Side-chain changes in a minibinder against a grass DUF538 protein

The target was a DUF538 domain-containing protein from Poaceae.

Target sequence: MASQAIESHRAGAEVFNGDATCRKKSAELLEELSLPKGLLPVEDIQEFGYNRATGFMWLVHGRKKLEHTFKKIKQTVSYASEVTAFVEKGKLRKITGVKTKELMLWLSVVDVYVPEASPEKVTFKTGTGLSDSFDAAAFALGE

Starting binder sequence: HHHHHEHDEELDRMIREVIEELAESAPEERKEEFKEQLEDFFEEFIEKGKDITEEQFAKIKKILILELKMSEKNADILIEFAKKIKKKLQQ

Predicted structure:
Amino acid sequence: MASQAIESHRAGAEVFNGDATCRKKSAELLEELSLPKGLLPVEDIQEFGYNRATGFMWLVHGRKKLEHTFKKIKQTVSYASEVTAFVEKGKLRKITGVKTKELMLWLSVVDVYVPEASPEKVTFKTGTGLSDSFDAAAFALGE
Amino acid sequence: HHHHHEHDEELDRMIREVIEELAESAPEERKEEFKEQLEDFFEEFIEKGKDITEEQFAKIKKILILELKMSEKNADILIEFAKKIKKKLQQ
Repeated sequence: MASQAIESHRAGAEVFNGDATCRKKSAELLEELSLPKGLLPVEDIQEFGYNRATGFMWLVHGRKKLEHTFKKIKQTVSYASEVTAFVEKGKLRKITGVKTKELMLWLSVVDVYVPEASPEKVTFKTGTGLSDSFDAAAFALGE
Repeated sequence: HHHHHEHDEELDRMIREVIEELAESAPEERKEEFKEQLEDFFEEFIEKGKDITEEQFAKIKKILILELKMSEKNADILIEFAKKIKKKLQQ
């Protein structure tokens, strides 16, 4: 379960609590990794953690499910109460708790990254193996 | 949570029955999420499904198999039921 994964990475991690602090710290991490700061538009964040030794991050919010529509690309993404990922420069991988809507069905998003050859793009890869690339501007803060 | 469309109680019952039937093959720990996703799909399909093409149905089937882990037989059952709904929406 995601909670067990979080607990296994908590020792040695930086952990933050409270919505304002968590939003600031998660955006700072995304920027450090050269990812758009609005990639995780989650509200009512209870806890955000990041373990630099393992590369594991997590975000816990107070809702069972949060939906956000990225207007420029007309894509709706959902965020479960616990979102986890392994991070590296330009990439979130092995994502859990994130889905995108396609043809009225929710598909698991498993990787999100900025291609080296196209730093103005963000690529999403789903559990079905399908991927799409979008302008990074669609994922700026406030989008 | 299914009250944003014009209500047809017979259709709603048929949808619930198909979902329950298809859920029998889902692992117990995933049954509730499986049912929720199919309930949400049909709610949206009633509103938007009259314009779904054969190519789009093929993509939906692929998603059902790969994401929802449905057997091809069960995915076909769902797709054929959705096509019957599409015909009803066009009347």

All structures described here, and every gain, loss or neutral effect, are computational estimates rather than measurements.

Our model suggested that I52R with L66R greatly hindered recognition of the target relative to the reference, the best design so far and initially the starting binder. In the binder's loop, Arg52 lay against target Met104 as isoleucine had. In helix 3, Arg66 only grazed target Thr128, where leucine had packed, and neighbouring Glu67 lost its packing on target Ser108. Arginine may have been a poor substitute for these nonpolar side chains.

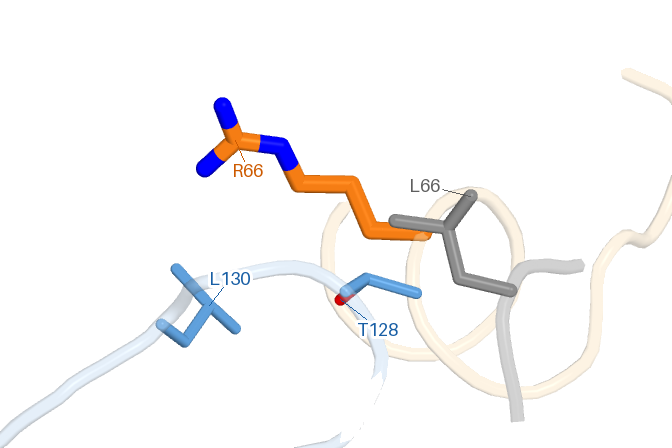
L66R near target Thr128 and Leu130, with the old side chain gray, the new one orange and target residues blue. In every panel, a dashed line is a polar contact in that particular model; only those that persist from model to model count as bonds in the text.

With E33K, F41A and Q56H in place, the binder was predicted to fall far below the reference, and no reliable complex emerged. In binder helix 2, Glu33 had formed a salt bridge with target Lys99, and Phe41 had covered target Met104 and Leu105. Gln56, in helix 3, had touched target Leu103. Charge reversal and loss of the aromatic ring were both plausible causes.

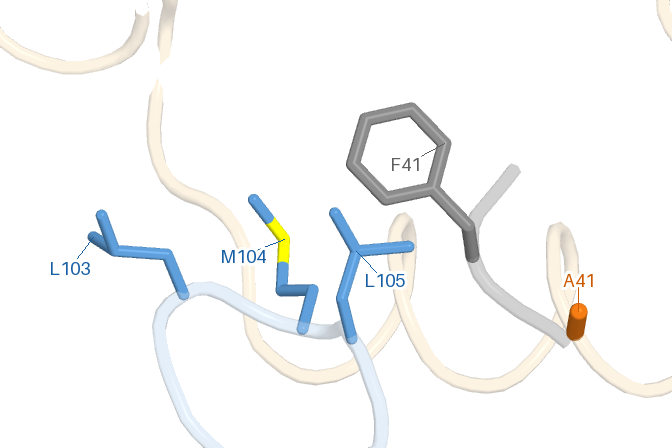
F41A laid onto the reference pose, beside target Leu103, Met104 and Leu105.

For L64R with E67L, the predicted outcome was a large loss of affinity, with no dependable binding pose. Binder Leu64 had packed on target Leu105, while Glu67 had rested on target Leu107 and hydrogen-bonded to the backbone and side chain of Ser108. The changes put a charge at a hydrophobic contact and removed a hydrogen-bonding group from a polar one.

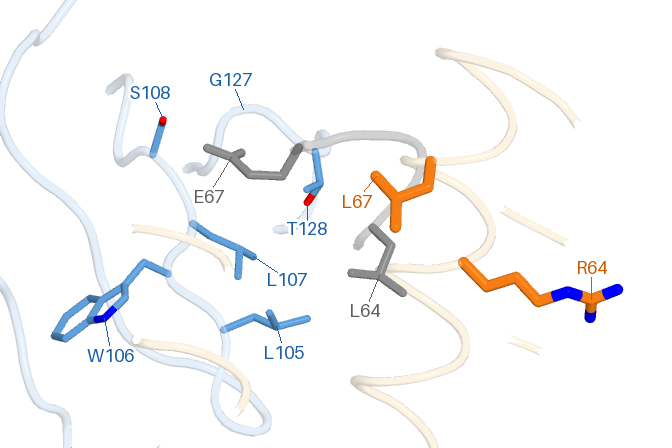
E67L and L64R laid onto the reference pose, near target Leu105, Leu107 and Ser108.

The model indicated that Q37I with I60W severely impaired recognition, leaving the binder's placement uncertain. Binder Gln37, in helix 2, had packed on target Leu105 and Trp106 and hydrogen-bonded to the Trp106 backbone, a bond that an isoleucine side chain cannot make. Tryptophan may also have been too bulky where binder Ile60 had met target Leu103.

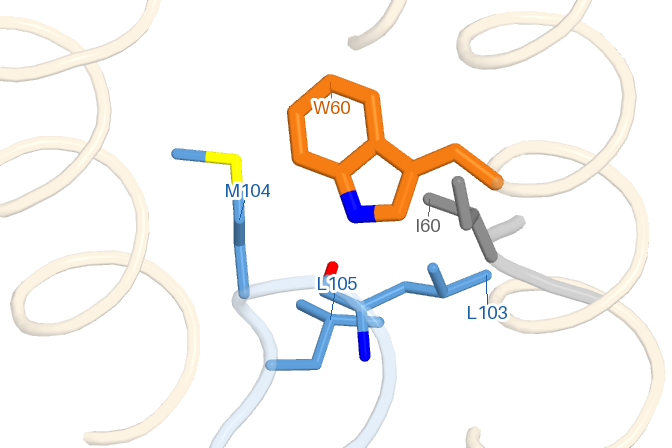
I60W beside target Leu103, Met104 and Leu105.

Carrying F41L and I52R, the binder was predicted to perform much worse than the reference and could not be placed reliably. Both original residues had packed on target Met104. Leucine preserved hydrophobicity at position 41 but lacked the broad face of the ring, and Arg52 again brought a charge beside the methionine.

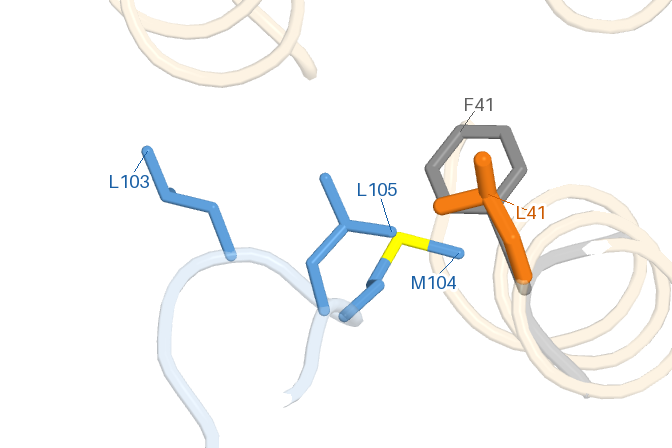
F41L beside target Leu103, Met104 and Leu105.

For E36F, F41A and I63V, the computed result was a loss of affinity. Binder Phe36 merely brushed target Lys65, where glutamate had made no steady contact. Ala41 still touched target Met104 but no longer reached Leu105, while Val63 kept the contacts of isoleucine with target Leu105 and Leu107. A new salt bridge from binder Asp40 to target Lys101 apparently did not offset the thinner packing.

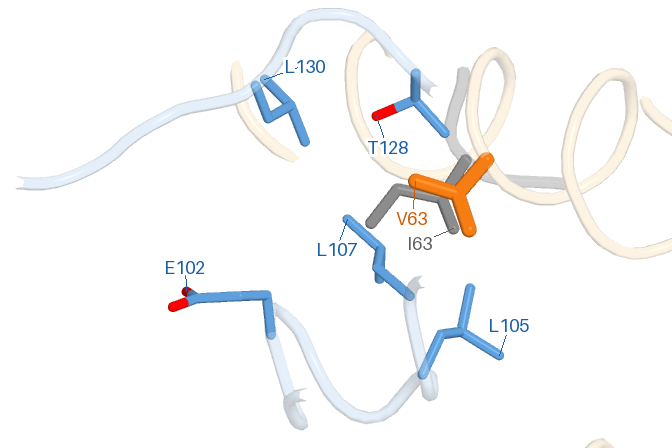
I63V near target Leu105 and Leu107.

Our model suggested that Q37Y with E44D left recognition essentially unaffected, so the reference was retained. Binder Tyr37 reproduced the glutamine's packing and its hydrogen bond to the target Trp106 backbone. Asp44, in helix 2, preserved the salt bridge to target Lys101 and the contact with Met104. Binder Ile60 gained contact with target Leu105, while Glu33 lost its salt bridge.

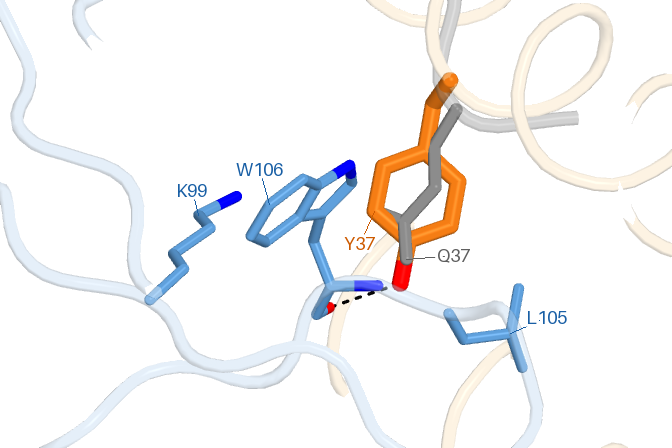
Q37Y near target Lys99, Leu105 and Trp106.

With Q37L and I52L, the binder was predicted to underperform the reference. Binder Leu52 stayed on target Met104, but Leu37 retained only target Leu105, giving up the packing and hydrogen bond at Trp106. Binder Glu67 also lost its bond to the target Ser108 backbone and gained one to Thr128. The missing backbone bonds may have contributed to the decline.

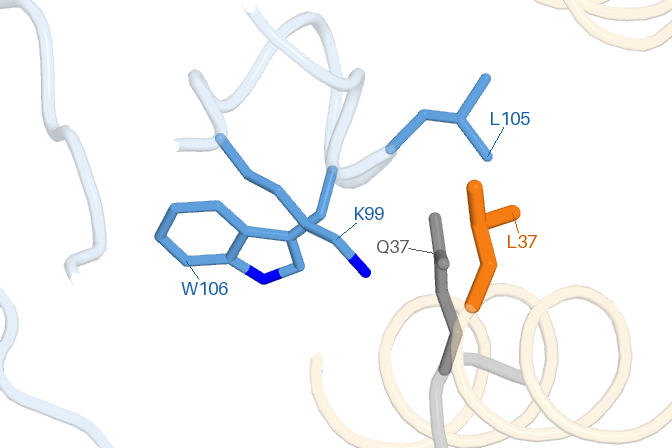
Q37L near target Lys99, Leu105 and Trp106.

The predicted outcome of Q56P with E67D was a steep fall in affinity. Binder Pro56 scarcely reached target Leu103, and Asp67 left target Leu107 and Ser108 to rest on Thr128. A new salt bridge joined binder Lys59 to target Glu102. Proline can distort a helix, and here it may have unsettled helix 3.

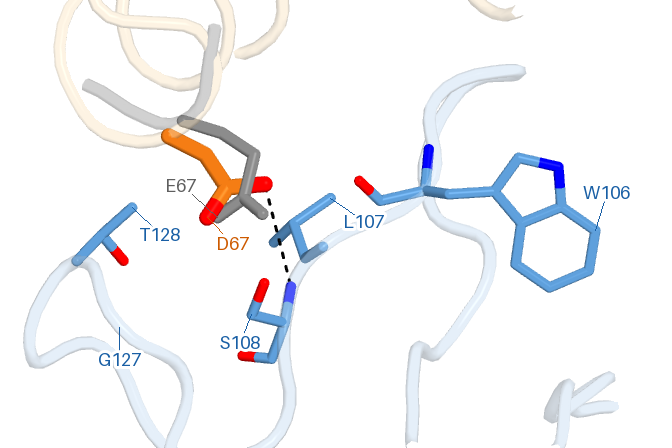
E67D near target Leu107, Ser108 and Thr128.

According to the model, K48R with E67D made little difference to recognition, and the reference stood. Binder Arg48, like the lysine, only skimmed target Met104. This time Asp67 packed on target Leu107 and Gly127 and kept the hydrogen bonds to Ser108. The shorter acid could therefore serve, which pointed to the proline, alone or in combination, as the previous mutant's problem.

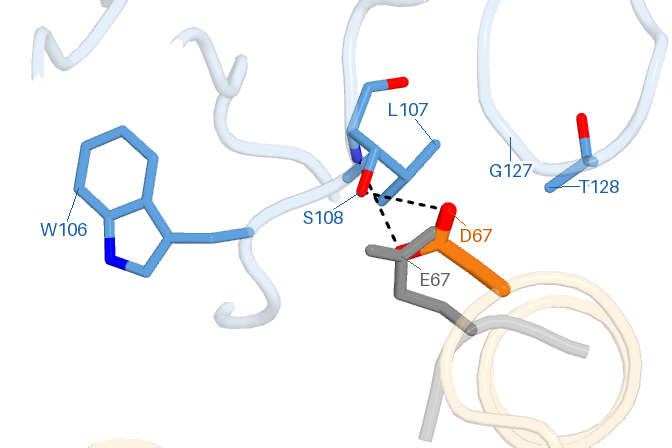
E67D near target Leu107, Ser108 and Gly127.

With E44D, I52V and I63L in place, the binder was predicted to outperform the reference, and it became the new one. Binder Leu63 added target Leu103 to its contacts with Leu105 and Leu107. Asp44 kept its salt bridge, Val52 largely withdrew from target Met104, and binder Asp40 paired with target Lys65. Broader hydrophobic packing and the added salt bridge may have helped, although no change was tested alone.

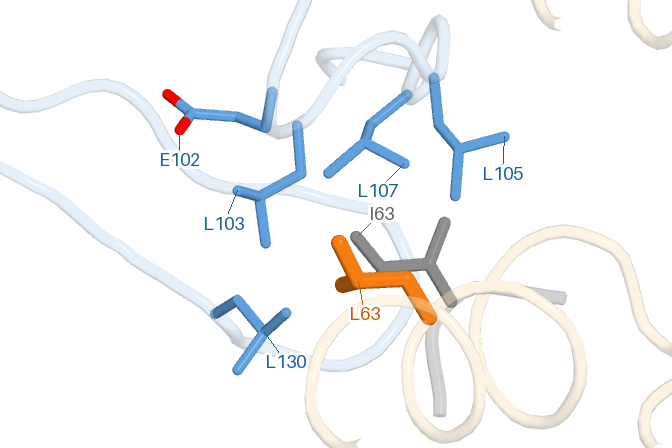
I63L near target Leu103, Leu105 and Leu107.

For L63I, L66S and E67D, a large loss of affinity was predicted. Binder Ile63 gave up target Leu103, and Ser66 was as marginal at target Thr128 as leucine had become. In this reference, binder Glu67 hydrogen-bonded to target Thr126 and Thr128, whereas Asp67 merely packed on Leu107. Aspartate thus appeared less dependable than glutamate at making polar contacts here.

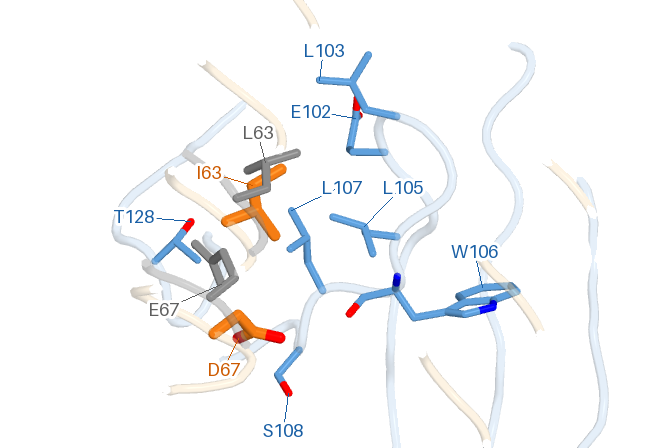
E67D and L63I near target Leu103, Leu105, Leu107 and Thr128.

Our model suggested that F45Y with I60F strongly hindered recognition, and it found no convincing pose. Binder Phe45 had packed on target Met104, and Ile60 on target Leu103. The added hydroxyl and the larger ring may each have been hard to accommodate against this nonpolar loop.

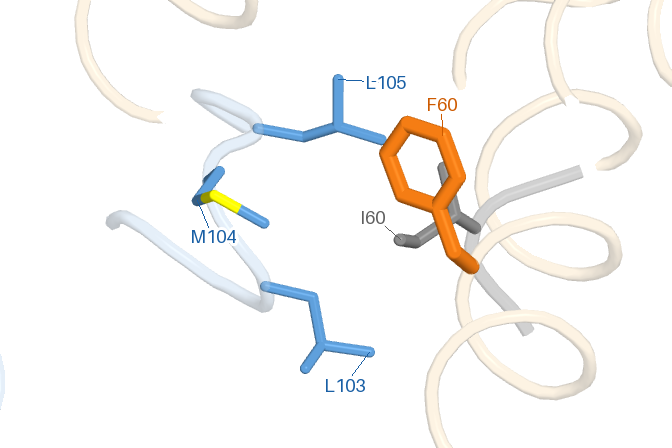
I60F beside target Leu103, Met104 and Leu105.

Bearing Q37Y, F41I and L64M, the binder was predicted to trail the reference by a wide margin. Binder Tyr37 hydrogen-bonded to the target Trp106 backbone, which glutamine only approached in this reference, and Met64 stayed on target Leu105. However, Ile41 lost target Met104, and binder Glu33 lost its salt bridge. Since Tyr37 had been tolerated earlier, removal of Phe41 was a likelier cause, although Met64 could not be excluded.

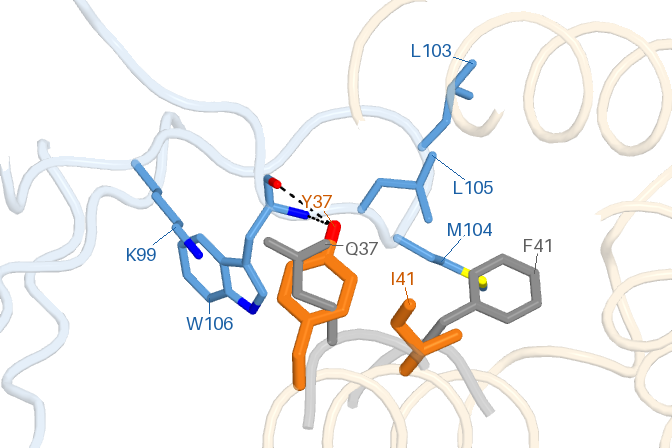
Q37Y and F41I near target Met104, Leu105 and Trp106.

For E33D with L63D, the predicted outcome was a gain of affinity, and this mutant became the reference. Binder Asp33 made no steady contact, abandoning target Lys99, and Asp63 packed only on target Leu107. Meanwhile, binder Gln37 regained packing on target Leu105, and Glu67 on target Ser108. The contacts did not readily explain the gain, since the changed residues themselves touched less of the target.

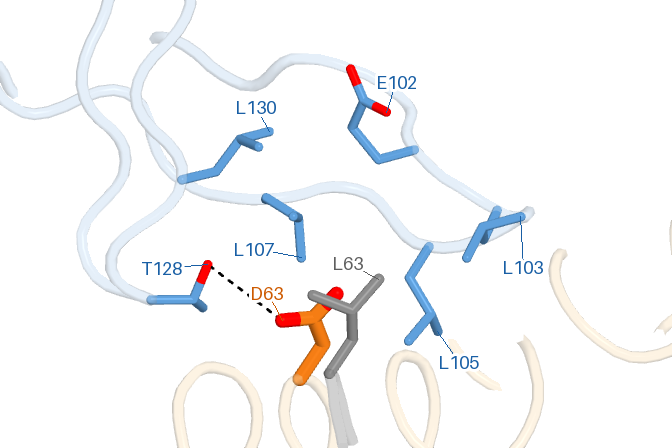
L63D near target Leu103, Leu105 and Leu107.

The model indicated that D63S with E67Q sharply weakened recognition. Binder Ser63 hardly touched target Leu105 and Leu107. Gln67 stayed on target Leu107 but made no hydrogen bonds to Ser108, and binder Gln37 lost its packing. Although similar in size, the neutral amide seemed a poorer partner for the serine than the carboxylate.

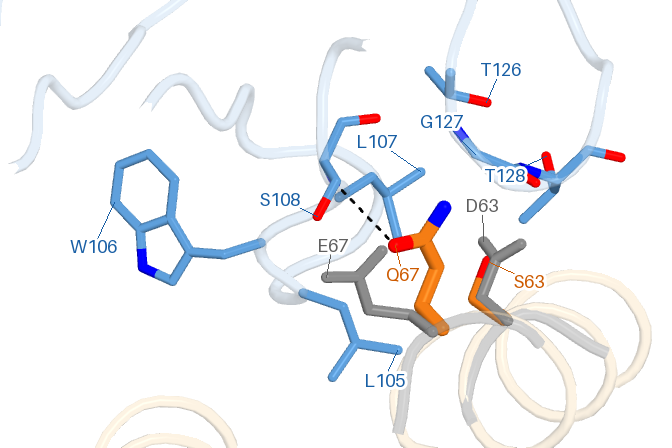
E67Q and D63S near target Leu105, Leu107 and Ser108.

With Q37L and E67Y, the binder was predicted to rank far below the reference, and its pose was unresolved. These changes replaced the side chains that hydrogen-bonded to the target backbone at Trp106 and Ser108. Leucine offered no polar group, and tyrosine probably could not mimic the compact carboxylate.

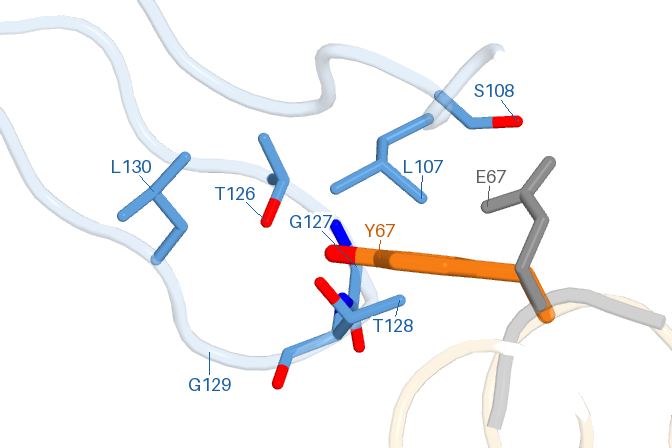
E67Y laid onto the reference pose, near target Leu107, Ser108 and Thr128.

For D44E, K48E and E67M, the calculations gave a large drop in affinity and no trustworthy complex. Glutamate at binder position 44 had paired with target Lys101 in earlier designs, and Lys48 had been peripheral to target Met104. Suspicion therefore fell mainly on Met67, which could not replace the carboxylate at target Ser108, although the charge reversal at 48 may have contributed.

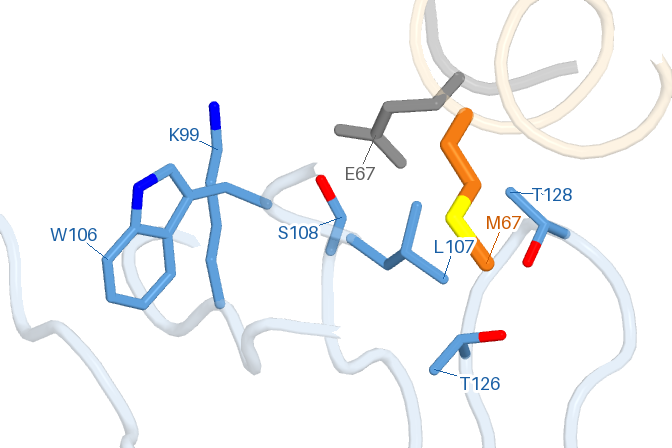
E67M laid onto the reference pose, near target Leu107 and Ser108.

Our model suggested that F45L, I60K and E67R greatly hindered recognition, again without a reliable pose. The changes shrank the binder side chain on target Met104, placed a charge by target Leu103 and reversed the charge facing target Ser108. Any of these could have disrupted the interface.

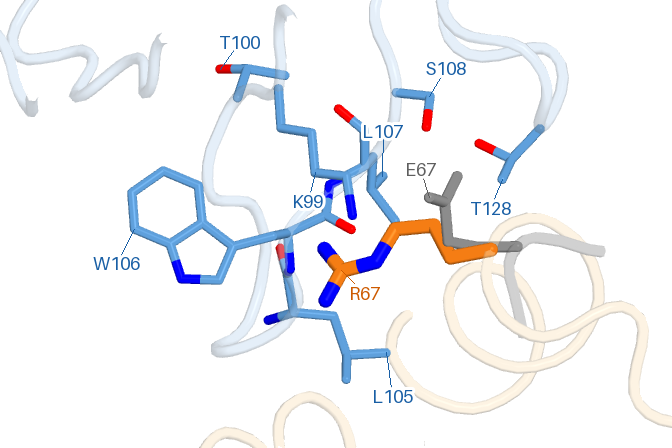
E67R laid onto the reference pose, near target Leu107 and Ser108.

The best design overall carried E33D, E44D, I52V and I63D relative to the start. It was predicted to bind better than the starting design, with a confidently modelled interface.

Final binder sequence: HHHHHEHDEELDRMIREVIEELAESAPEERKEDFKEQLEDFFEDFIEKGKDVTEEQFAKIKKDLILELKMSEKNADILIEFAKKIKKKLQQ

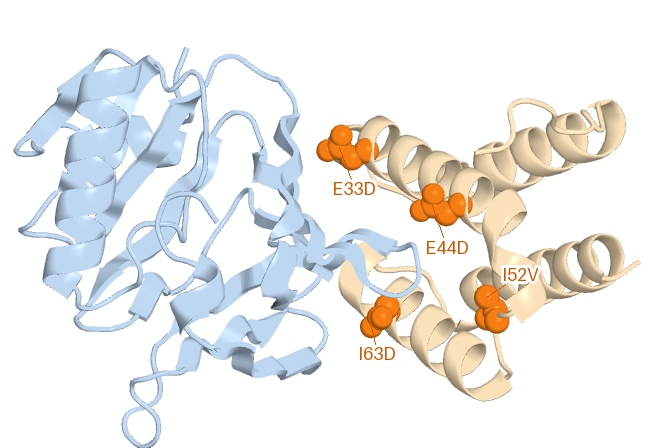
The whole final complex, with the target pale blue, the binder pale orange and side chains that differ from the start as orange spheres.

Taken together, the predictions favored a binder that covered the target's hydrophobic Leu103, Met104 and Leu105 with phenylalanine at positions 41 and 45 and aliphatic side chains at Ile60 and Leu64, supported by Gln56 and Lys59. Around this patch, they favored a hydrogen-bonding residue at binder position 37 (glutamine, or possibly tyrosine) for the target Trp106 backbone, an acid at 44 for target Lys101, and an acid at 67, preferably glutamate, for target Ser108. Binder position 63 accepted leucine or aspartate beside target Leu107, and the salt bridge to target Lys99 appeared dispensable.

The predictions disfavored smaller residues at binder position 41, aromatic or charged residues at 60, purely aliphatic residues at 37, arginine at 52, 64 or 66, proline at 56 and loss of the carboxylate at 67. Because every mutant combined changes, these preferences remained inferences, firmest at positions 41 and 67, where several different replacements pointed the same way.